Designing a minibinder against a bacterial protein adenylyltransferase

The site on this bacterial protein adenylyltransferase poses a problem of mixed chemistry. Nonpolar and aromatic side chains lie beside acidic ones and a stretch of accessible backbone. A binder must cover the greasy surface while finding partners for any polar groups it takes out of water. The candidate here is a helical minibinder of 91 residues. All structures and effects on binding described below come from computational prediction, not from experiment.

Target sequence: MPGKRDDKYDVSGNIEAQYVDDAQTVLVNKLDLVDLESIYTAEEEGLANTYELLLSEVRTDTKMSCEILKYIHECIFGRLYEWAGRWRTVQISKPGAIWPAAQYLDQSMADFERGVLSIYPAESLEGDDNFCEALGIIQGEFLAIHPFREGNARTIKLMTDLISVQSGRPLLVYDATDKGIKGYITAAKAALQKANYRPMIEVIRRALSAARQE

Starting binder sequence: SSYERLKEILEELEPQDNVLEYINENPNILEELLELFEDVKENIEEDDDDEDLEELFEEGKDFLVFVFIKYQRKMKEEQIEIFQKIYEVFQ

Backbone model:
């Protein structure tokens, strides 16, 4: 018998924490991919396809919601991960970042929907200062909760791009250099650690400015 | 004991509809929580067999992280500073 079914594909309650490799860099996935480059390629394809789909589906009057966040995440990652489209059930952390425990995610996301998403509909975003403030708060608050196992930044960036388009603005262009990526992470940490949303608001302002230079 | 007092405070906070308003009405409560979490953590490090103490610490940590995220945009600067010190205890 060449071996029993490989236990690394067990879909018990901890699939979100299971890796295919000893170095714990590649999560268990539906495509049986075993290397990071194949994962990145599959995720990039999912992201690109989701932008194409949702830019055609989302209307000017579509209300942003937690249902739409889950739908975005499912569209990006559903081919790849069993947990796509659902709030995580595992605890996650990084150095300097403690996010809410999974048992509080339902309440945290309900609070986010009511207290953040609902008060910044696209038609209320008159003027670029108001727009940048709204999107900076939306991204900062969302990333402070970190409700998905992976893909939180890409998911919220896509949602705020939909809001940008609904408000008559272009898709935002984030600085993809190492400096820009570090700046985004620093901005997310400032919101999480110090309730300081100004760095994320500035990230949005630069991304809007860059979009207009294209 | 620190266990009994921490448990008592968490039981006072958890049912509140507006935890931040309760904290504002009880202005020493965050400093007391900081001291209690410090004491409880020290006790856990000295006796790692106390499952009730570890459970209380983890449940309290999970609750306070939720509270901070929920209310951080409405907190006073001094409240944020105390929460940051509490977060350091959680690290």
């Amino acid at each position: 018998m060449p071996g029993k079914r490989d236990d690394k594909y067990d879909v018990s309650g901890n699939i979100e924490a299971q890796y295919v490799d000893d170095a714990q860099t590649v999560l268990v996935n539906k495509l049986d991919l075993v290397d990071l480059e194949s994962i990145y390629t599959a995720e990039e394809e999912g992201l690109a396809n989701t932008y194409e789909l949702l830019l055609s589906e989302v209307r000017t009057d579509t209300k942003m919601s937690c249902e739409i966040l889950k739908y975005i995440h499912e569209c990006i990652f559903g081919r790849l991960y069993e947990w796509a489209g659902r709030w995580r059930t595992v605890q996650i952390s990084k150095p300097g970042a403690i996010w809410p425990a999974a048992q509080y995610l339902d309440q945290s996301m309900a609070d986010f929907e009511r207290g953040v998403l609902s008060i910044y509909p696209a038609e209320s975003l008159e003027g670029d200062d108001n727009f940048c403030e709204a999107l900076g708060i939306i991204q900062g608050e969302f990333l402070a909760i970190h409700p998905f196992r992976e893909g939180n930044a890409r998911t919220i960036k896509l949602m705020t791009d939909l809001i940008s388009v609904q408000s008559g603005r272009p898709l935002l262009v984030y600085d993809a250099t190492d400096k820009g990526i570090k700046g985004y992470i620093t901005a997310a940490k400032a919101a999480l650690q110090k309730a300081n949303y100004r760095p994320m608001i500035e990230v949005i302002r630069r991304a809007l400015s860059a979009a207009r230079q294209e | 004991s620190s266990y009994e007092r921490l448990k008592e405070i968490l039981e006072e906070l958890e049912p509140q509809d507006n935890v931040l308003e309760y904290i504002n009405e009880n202005p020493n409560i965050l400093e007391e929580l900081l001291e209690l979490f410090e004491d409880v953590k020290e006790n856990i490090e000295e006796d790692d067999d106390d499952e009730d103490l570890e459970e209380l610490f983890e449940e309290g940590k999970d609750f306070l992280v939720f509270v901070f995220i929920k209310y951080q945009r409405k907190m006073k600067e001094e409240q944020i500073e105390i929460f940051q010190k509490i977060y350091e205890v959680f690290q």

The starting binder meets the target mainly through its fourth helix. Binder D62 rests against target A101, V65 against I98 and P100, F66 against Y104 and Q107, and I69 against P100, A144 and I145. Binder K70 and R73 form salt bridges with target D111 and E141, respectively, and binder Q72 hydrogen bonds to the backbone of target A191. The fifth helix makes lighter contact. Each trial mutates the best design so far, called the current lead.

Trial 1 combines I80E and Y87L in the fifth helix. Basically, the pair pushes predicted binding downward. Binder I80 only grazes target K194 and A195, whereas the glutamate lies against K194, though without a salt bridge. Leucine at 87 gives up the tyrosine's faint contact with target I98. Binder V65 also loses target P100, and binder R73 loses target I137. This trial cannot divide the blame, and neither mutation is kept.

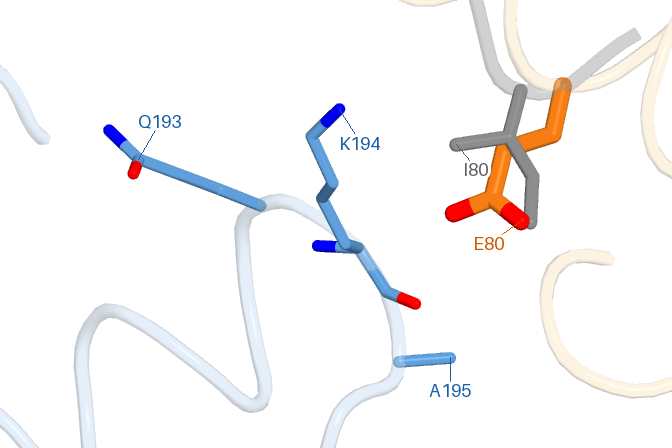
I80E beside target Q193, K194 and A195, with the old side chain in gray, the new one in orange and target residues in blue. In every panel, a dashed line is a polar contact in that particular model; the text goes by what most predictions agree on, which may be fewer bonds.

For trial 2, consider F63N with I80Q, which is expected to worsen binding greatly. In the current lead, binder F63 on the fourth helix brushes target Y104, and I80 brushes target K194 and A195. The variant cannot be placed reliably on the target, so its contacts are unknown. Both mutations make a nonpolar side chain polar, which might disturb the interface or the binder's own packing. The starting design remains the lead.

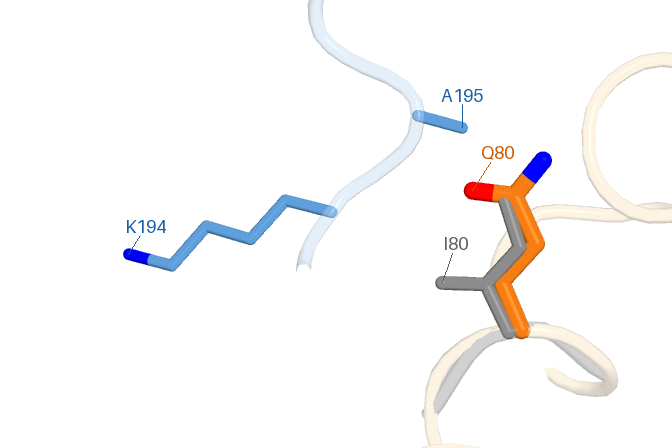
I80Q overlaid on the earlier design's pose, near target K194 and A195.

In trial 3, Q84L, compared with the current lead, is predicted to reduce affinity for the target. The glutamine, on the fifth helix, hardly reaches target Q193 and K194, while the leucine settles against both. These neighbors are polar, so closer contact with a hydrocarbon side chain may offer little reward. Q84 stays.

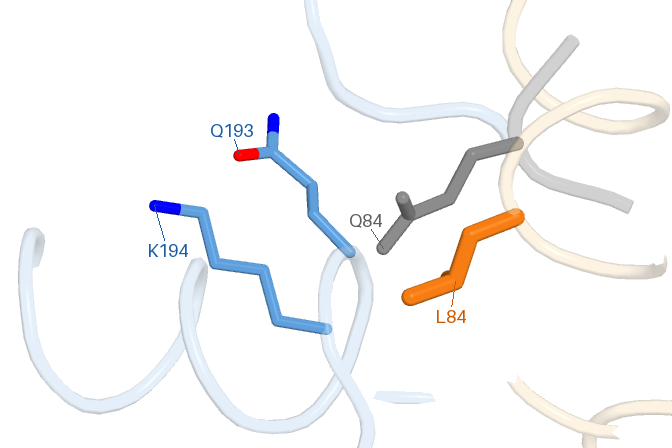
Q84L with target Q193 and K194.

Trial 4 makes K70R in the fourth helix, and this pushes computed binding upward. The lysine both lies against target D111 and forms a salt bridge with it. The arginine retains only the salt bridge, and binder I69 loses contact with target P100. Arginine's broad guanidinium group may pair well with the carboxylate, although the contacts alone do not explain the gain. K70R is carried forward.

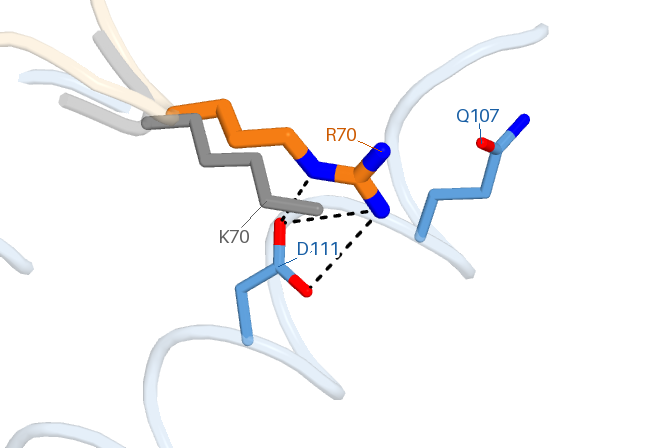
K70R with target Q107 and D111.

For trial 5, consider F66L with R70K, which is predicted to weaken binding sharply. In the lead, binder F66 lies against target Y104 and Q107 while R70 pairs with target D111, but the variant has no dependable bound arrangement. Because R70K restores the original lysine, this is simply the starting design with F66L. That points to the leucine, which perhaps cannot replace a flat aromatic ring against the target's tyrosine. The lead keeps F66 and R70.

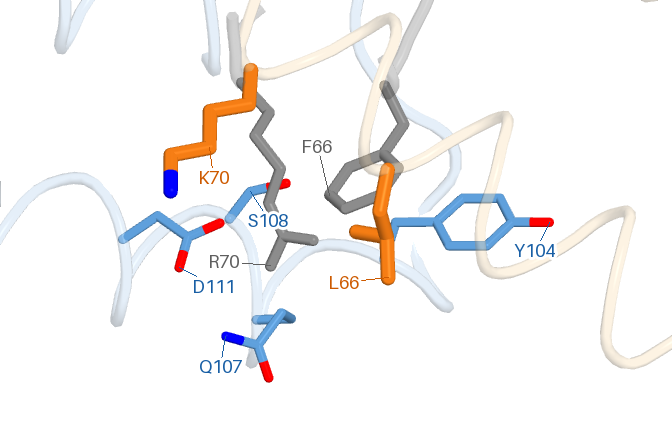
F66L and R70K with target Y104, Q107, S108 and D111.

In trial 6, E51S with F63W, compared with the current lead, is predicted to reduce affinity greatly. Binder E51, early in the fourth helix, forms a salt bridge with target R5, and binder F63 lightly touches target Y104. No trustworthy complex emerges after the mutations. Serine removes a charge and tryptophan adds bulk, and either could be responsible. Both are discarded.

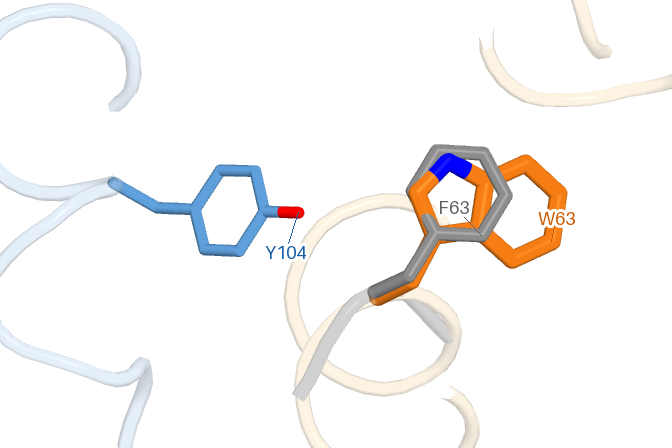
F63W overlaid on the earlier design's pose, near target Y104.

Trial 7 tests R70H. Basically, it pushes modelled binding far downward. The histidine touches target D111 and hydrogen bonds to it, but the arginine's salt bridge is gone. Elsewhere, binder V65 gains target I98, binder I69 trades target I145 for P100, and binder Q84 loses target K194. Histidine is shorter than lysine or arginine and mostly uncharged at neutral pH, which suggests that D111 needs a full positive charge within reach. R70 stays in the lead.

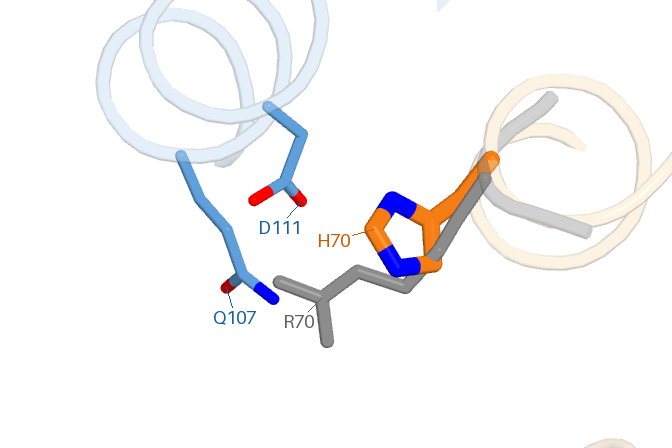
R70H with target Q107 and D111.

For trial 8, consider F68H with R70K, which is expected to improve binding. Binder F68, on the fourth helix, rests against target Q193, whereas the histidine only skims target L192. The restored lysine lies against target D111 and maintains the salt bridge. Binder Q84 exchanges its contact with target K194 for a hydrogen bond to the Q193 backbone, while binder D62 and I69 gain target Y104 and P100, respectively.

This variant differs from the starting design only by F68H, yet it surpasses a design that had already beaten the start, so the histidine earns the credit. A smaller, polar ring plausibly suits this polar edge of the site. The new lead carries H68 and K70.

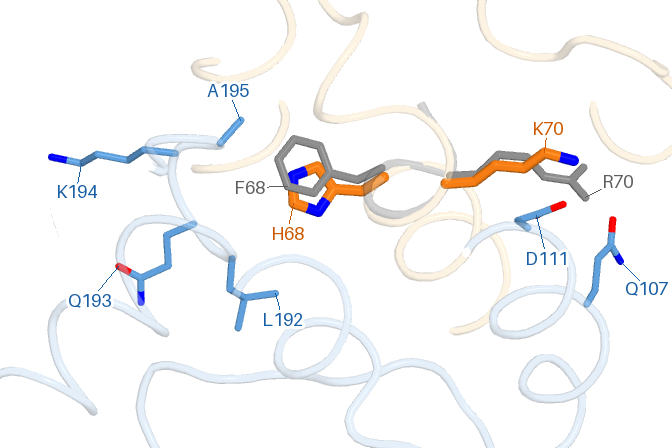
R70K and F68H with target Q107, D111, L192, Q193, K194 and A195.

In trial 9, F63L with K70N, compared with the current lead, is predicted to reduce affinity severely. In this lead, binder F63 sits against target Y104 and K70 pairs with target D111. The variant's position on the target is too uncertain to read contacts from. A short, neutral asparagine cannot form the salt bridge, which fits the lesson of R70H, but losing the ring at 63 may also matter. Neither mutation is kept.

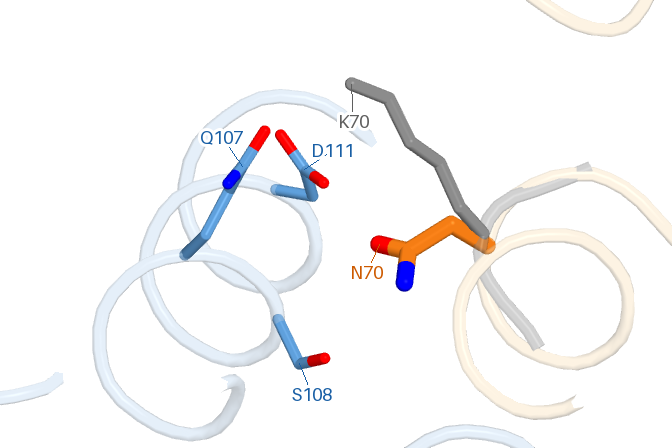
K70N overlaid on the earlier design's pose, near target Q107, S108 and D111.

Trial 10 makes Y87L alone, which basically leaves predicted binding where it is. The tyrosine rests on target I98, and the leucine only grazes it. Binder Q91 may compensate, since it gains contact with I98 and a hydrogen bond to the backbone of target G96. Binder Q84 also settles against target Q193. The result casts suspicion on I80E in trial 1, although the surrounding design has since changed. The lead retains Y87.

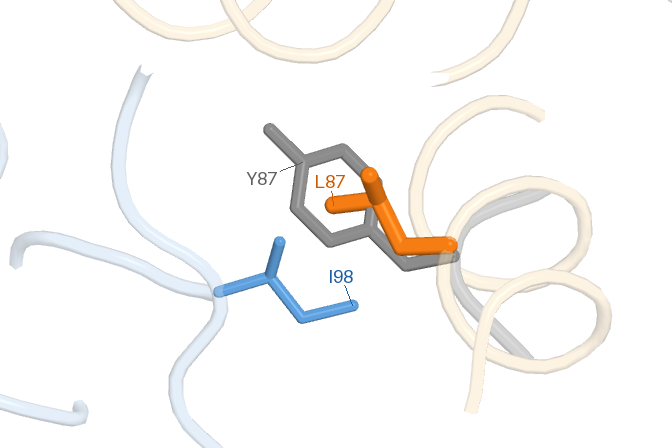
Y87L with target I98.

For trial 11, consider F66M with I69D, which is computed to make binding far worse. Binder F66 covers target Y104 and Q107, and I69 nestles among target P100, A144 and I145. The variant yields no reliable placement. Burying aspartate's charge in that nonpolar patch would probably be costly, and methionine removes the ring implicated in trial 5, but the effects cannot be separated. The lead is unchanged.

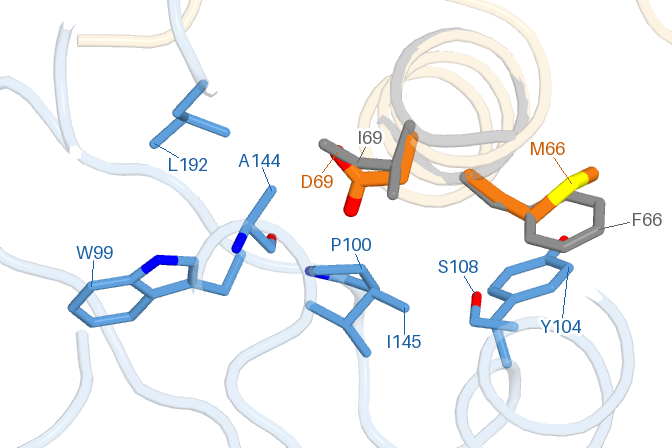
I69D and F66M overlaid on the earlier design's pose, among target W99, P100, Y104, A144 and I145.

In trial 12, D62M with Q72V, compared with the current lead, is predicted to reduce affinity by a large margin. Methionine at 62 keeps the aspartate's contact with target A101 but loses Y104. Valine at 72 touches target A195, as the glutamine does, and binder Q84 loses its hydrogen bond to the backbone of target Q193. These modest changes do not fully explain so large a drop. Valine's inability to hydrogen bond through its side chain and its poor fit to helices may contribute. Both mutations are dropped.

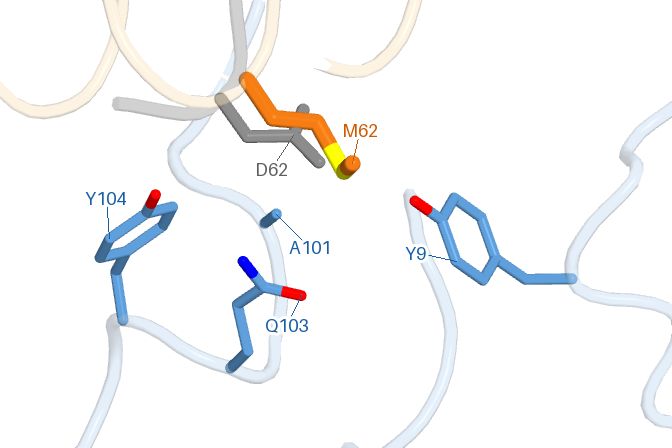
D62M with target Y9, A101, Q103 and Y104.

Trial 13 tests Q72R. Basically, it pushes predicted binding upward. In the lead, the glutamine merely rests against target A195. The arginine forms a salt bridge with target E141, hydrogen bonds to the backbone of target A191 and L192, and lies along L192. Binder H68 also gains contact with target Q193, including a hydrogen bond to its backbone. In exchange, binder R73 gives up its salt bridge to E141, and binder D62 loses target Y104. Arginine's length and multiple donors seem to let it serve an acid and backbone carbonyls together. Q72R joins the lead.

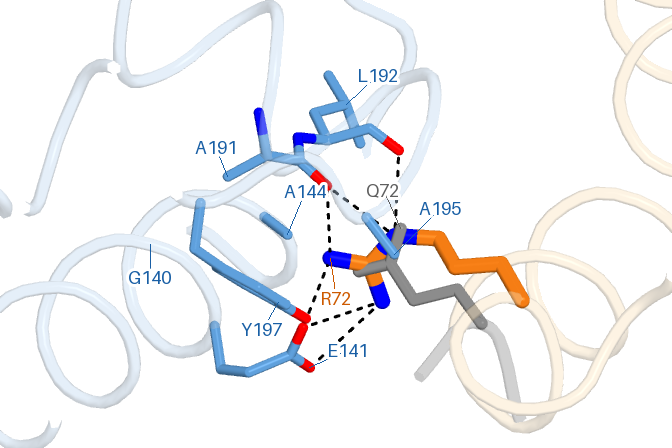
Q72R with target E141, A144, A191, L192, A195 and Y197.

For trial 14, consider E51M, which is expected to leave binding about the same. Neither the glutamate in this lead nor the methionine holds a lasting contact with the target, so the earlier salt bridge to target R5 appears dispensable. F63W thus becomes the likelier cause of the loss in trial 6, although that trial uses serine at 51 in a different lead. E51 stays.

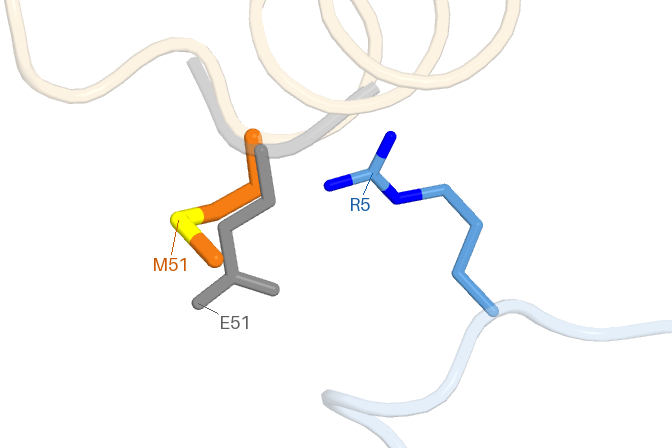
E51M with target R5.

In trial 15, R73K with I80P, compared with the current lead, is predicted to reduce affinity. Binder R73 lies against target Y197, whereas the lysine only brushes Y197 and A195. Proline at 80 loses the isoleucine's contact with target K194 and may distort the fifth helix. The whole binder shifts: its Y87 moves from target I98 to Q193, its H68 stops resting on Q193 and hydrogen bonds to the target's L192 backbone, and its K76 bonds to the target's K194 backbone. Either mutation could drive the shift, and neither is kept.

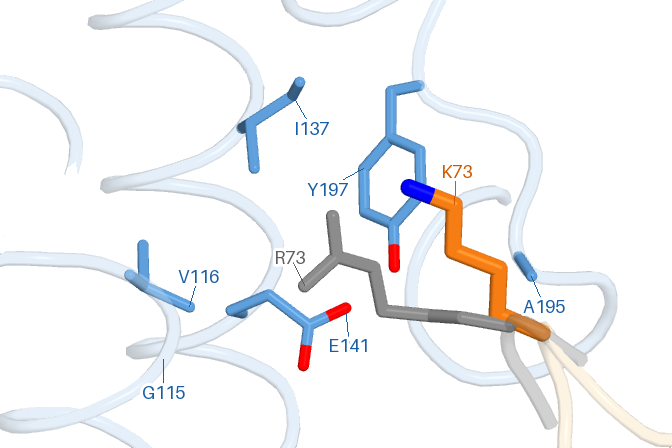
R73K with target I137, E141, A195 and Y197.

The best design overall is the lead from trial 13. It differs from the start by F68H and Q72R, is predicted to bind far better, and has a confidently modelled interface.

Final binder sequence: SSYERLKEILEELEPQDNVLEYINENPNILEELLELFEDVKENIEEDDDDEDLEELFEEGKDFLVFVHIKYRRKMKEEQIEIFQKIYEVFQ

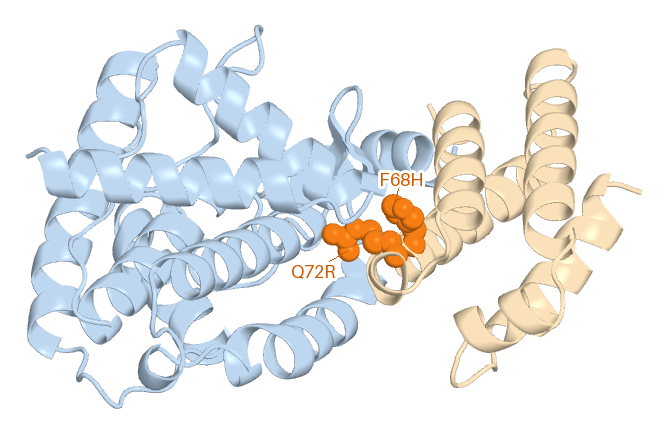
The whole final complex, with the target in pale blue, the binder in pale orange and the side chains from F68H and Q72R as orange spheres.

The predictions favor a binder whose fourth helix supplies a nonpolar center: V65 against target I98 and W99, phenylalanine at 66 against target Y104 and Q107, and an aliphatic I69 against target P100 and A144. Around that center they favor lysine or arginine at 70 for target D111, arginine at 72 for target E141 and the A191 and L192 backbone, and histidine at 68 for the backbone of target Q193. Binder D62, R73, I80, Q84 and Y87 complete the rim, with leucine tolerated at 87, as methionine is at the outlying position 51.

The predictions disfavor removing the positive charge at binder position 70, replacing the ring at 66, or putting leucine at 84. With less certainty, because the mutations come in pairs, they also argue against an acid at 69, methionine at 62, valine at 72, lysine at 73, and the replacements tried for F63 and I80.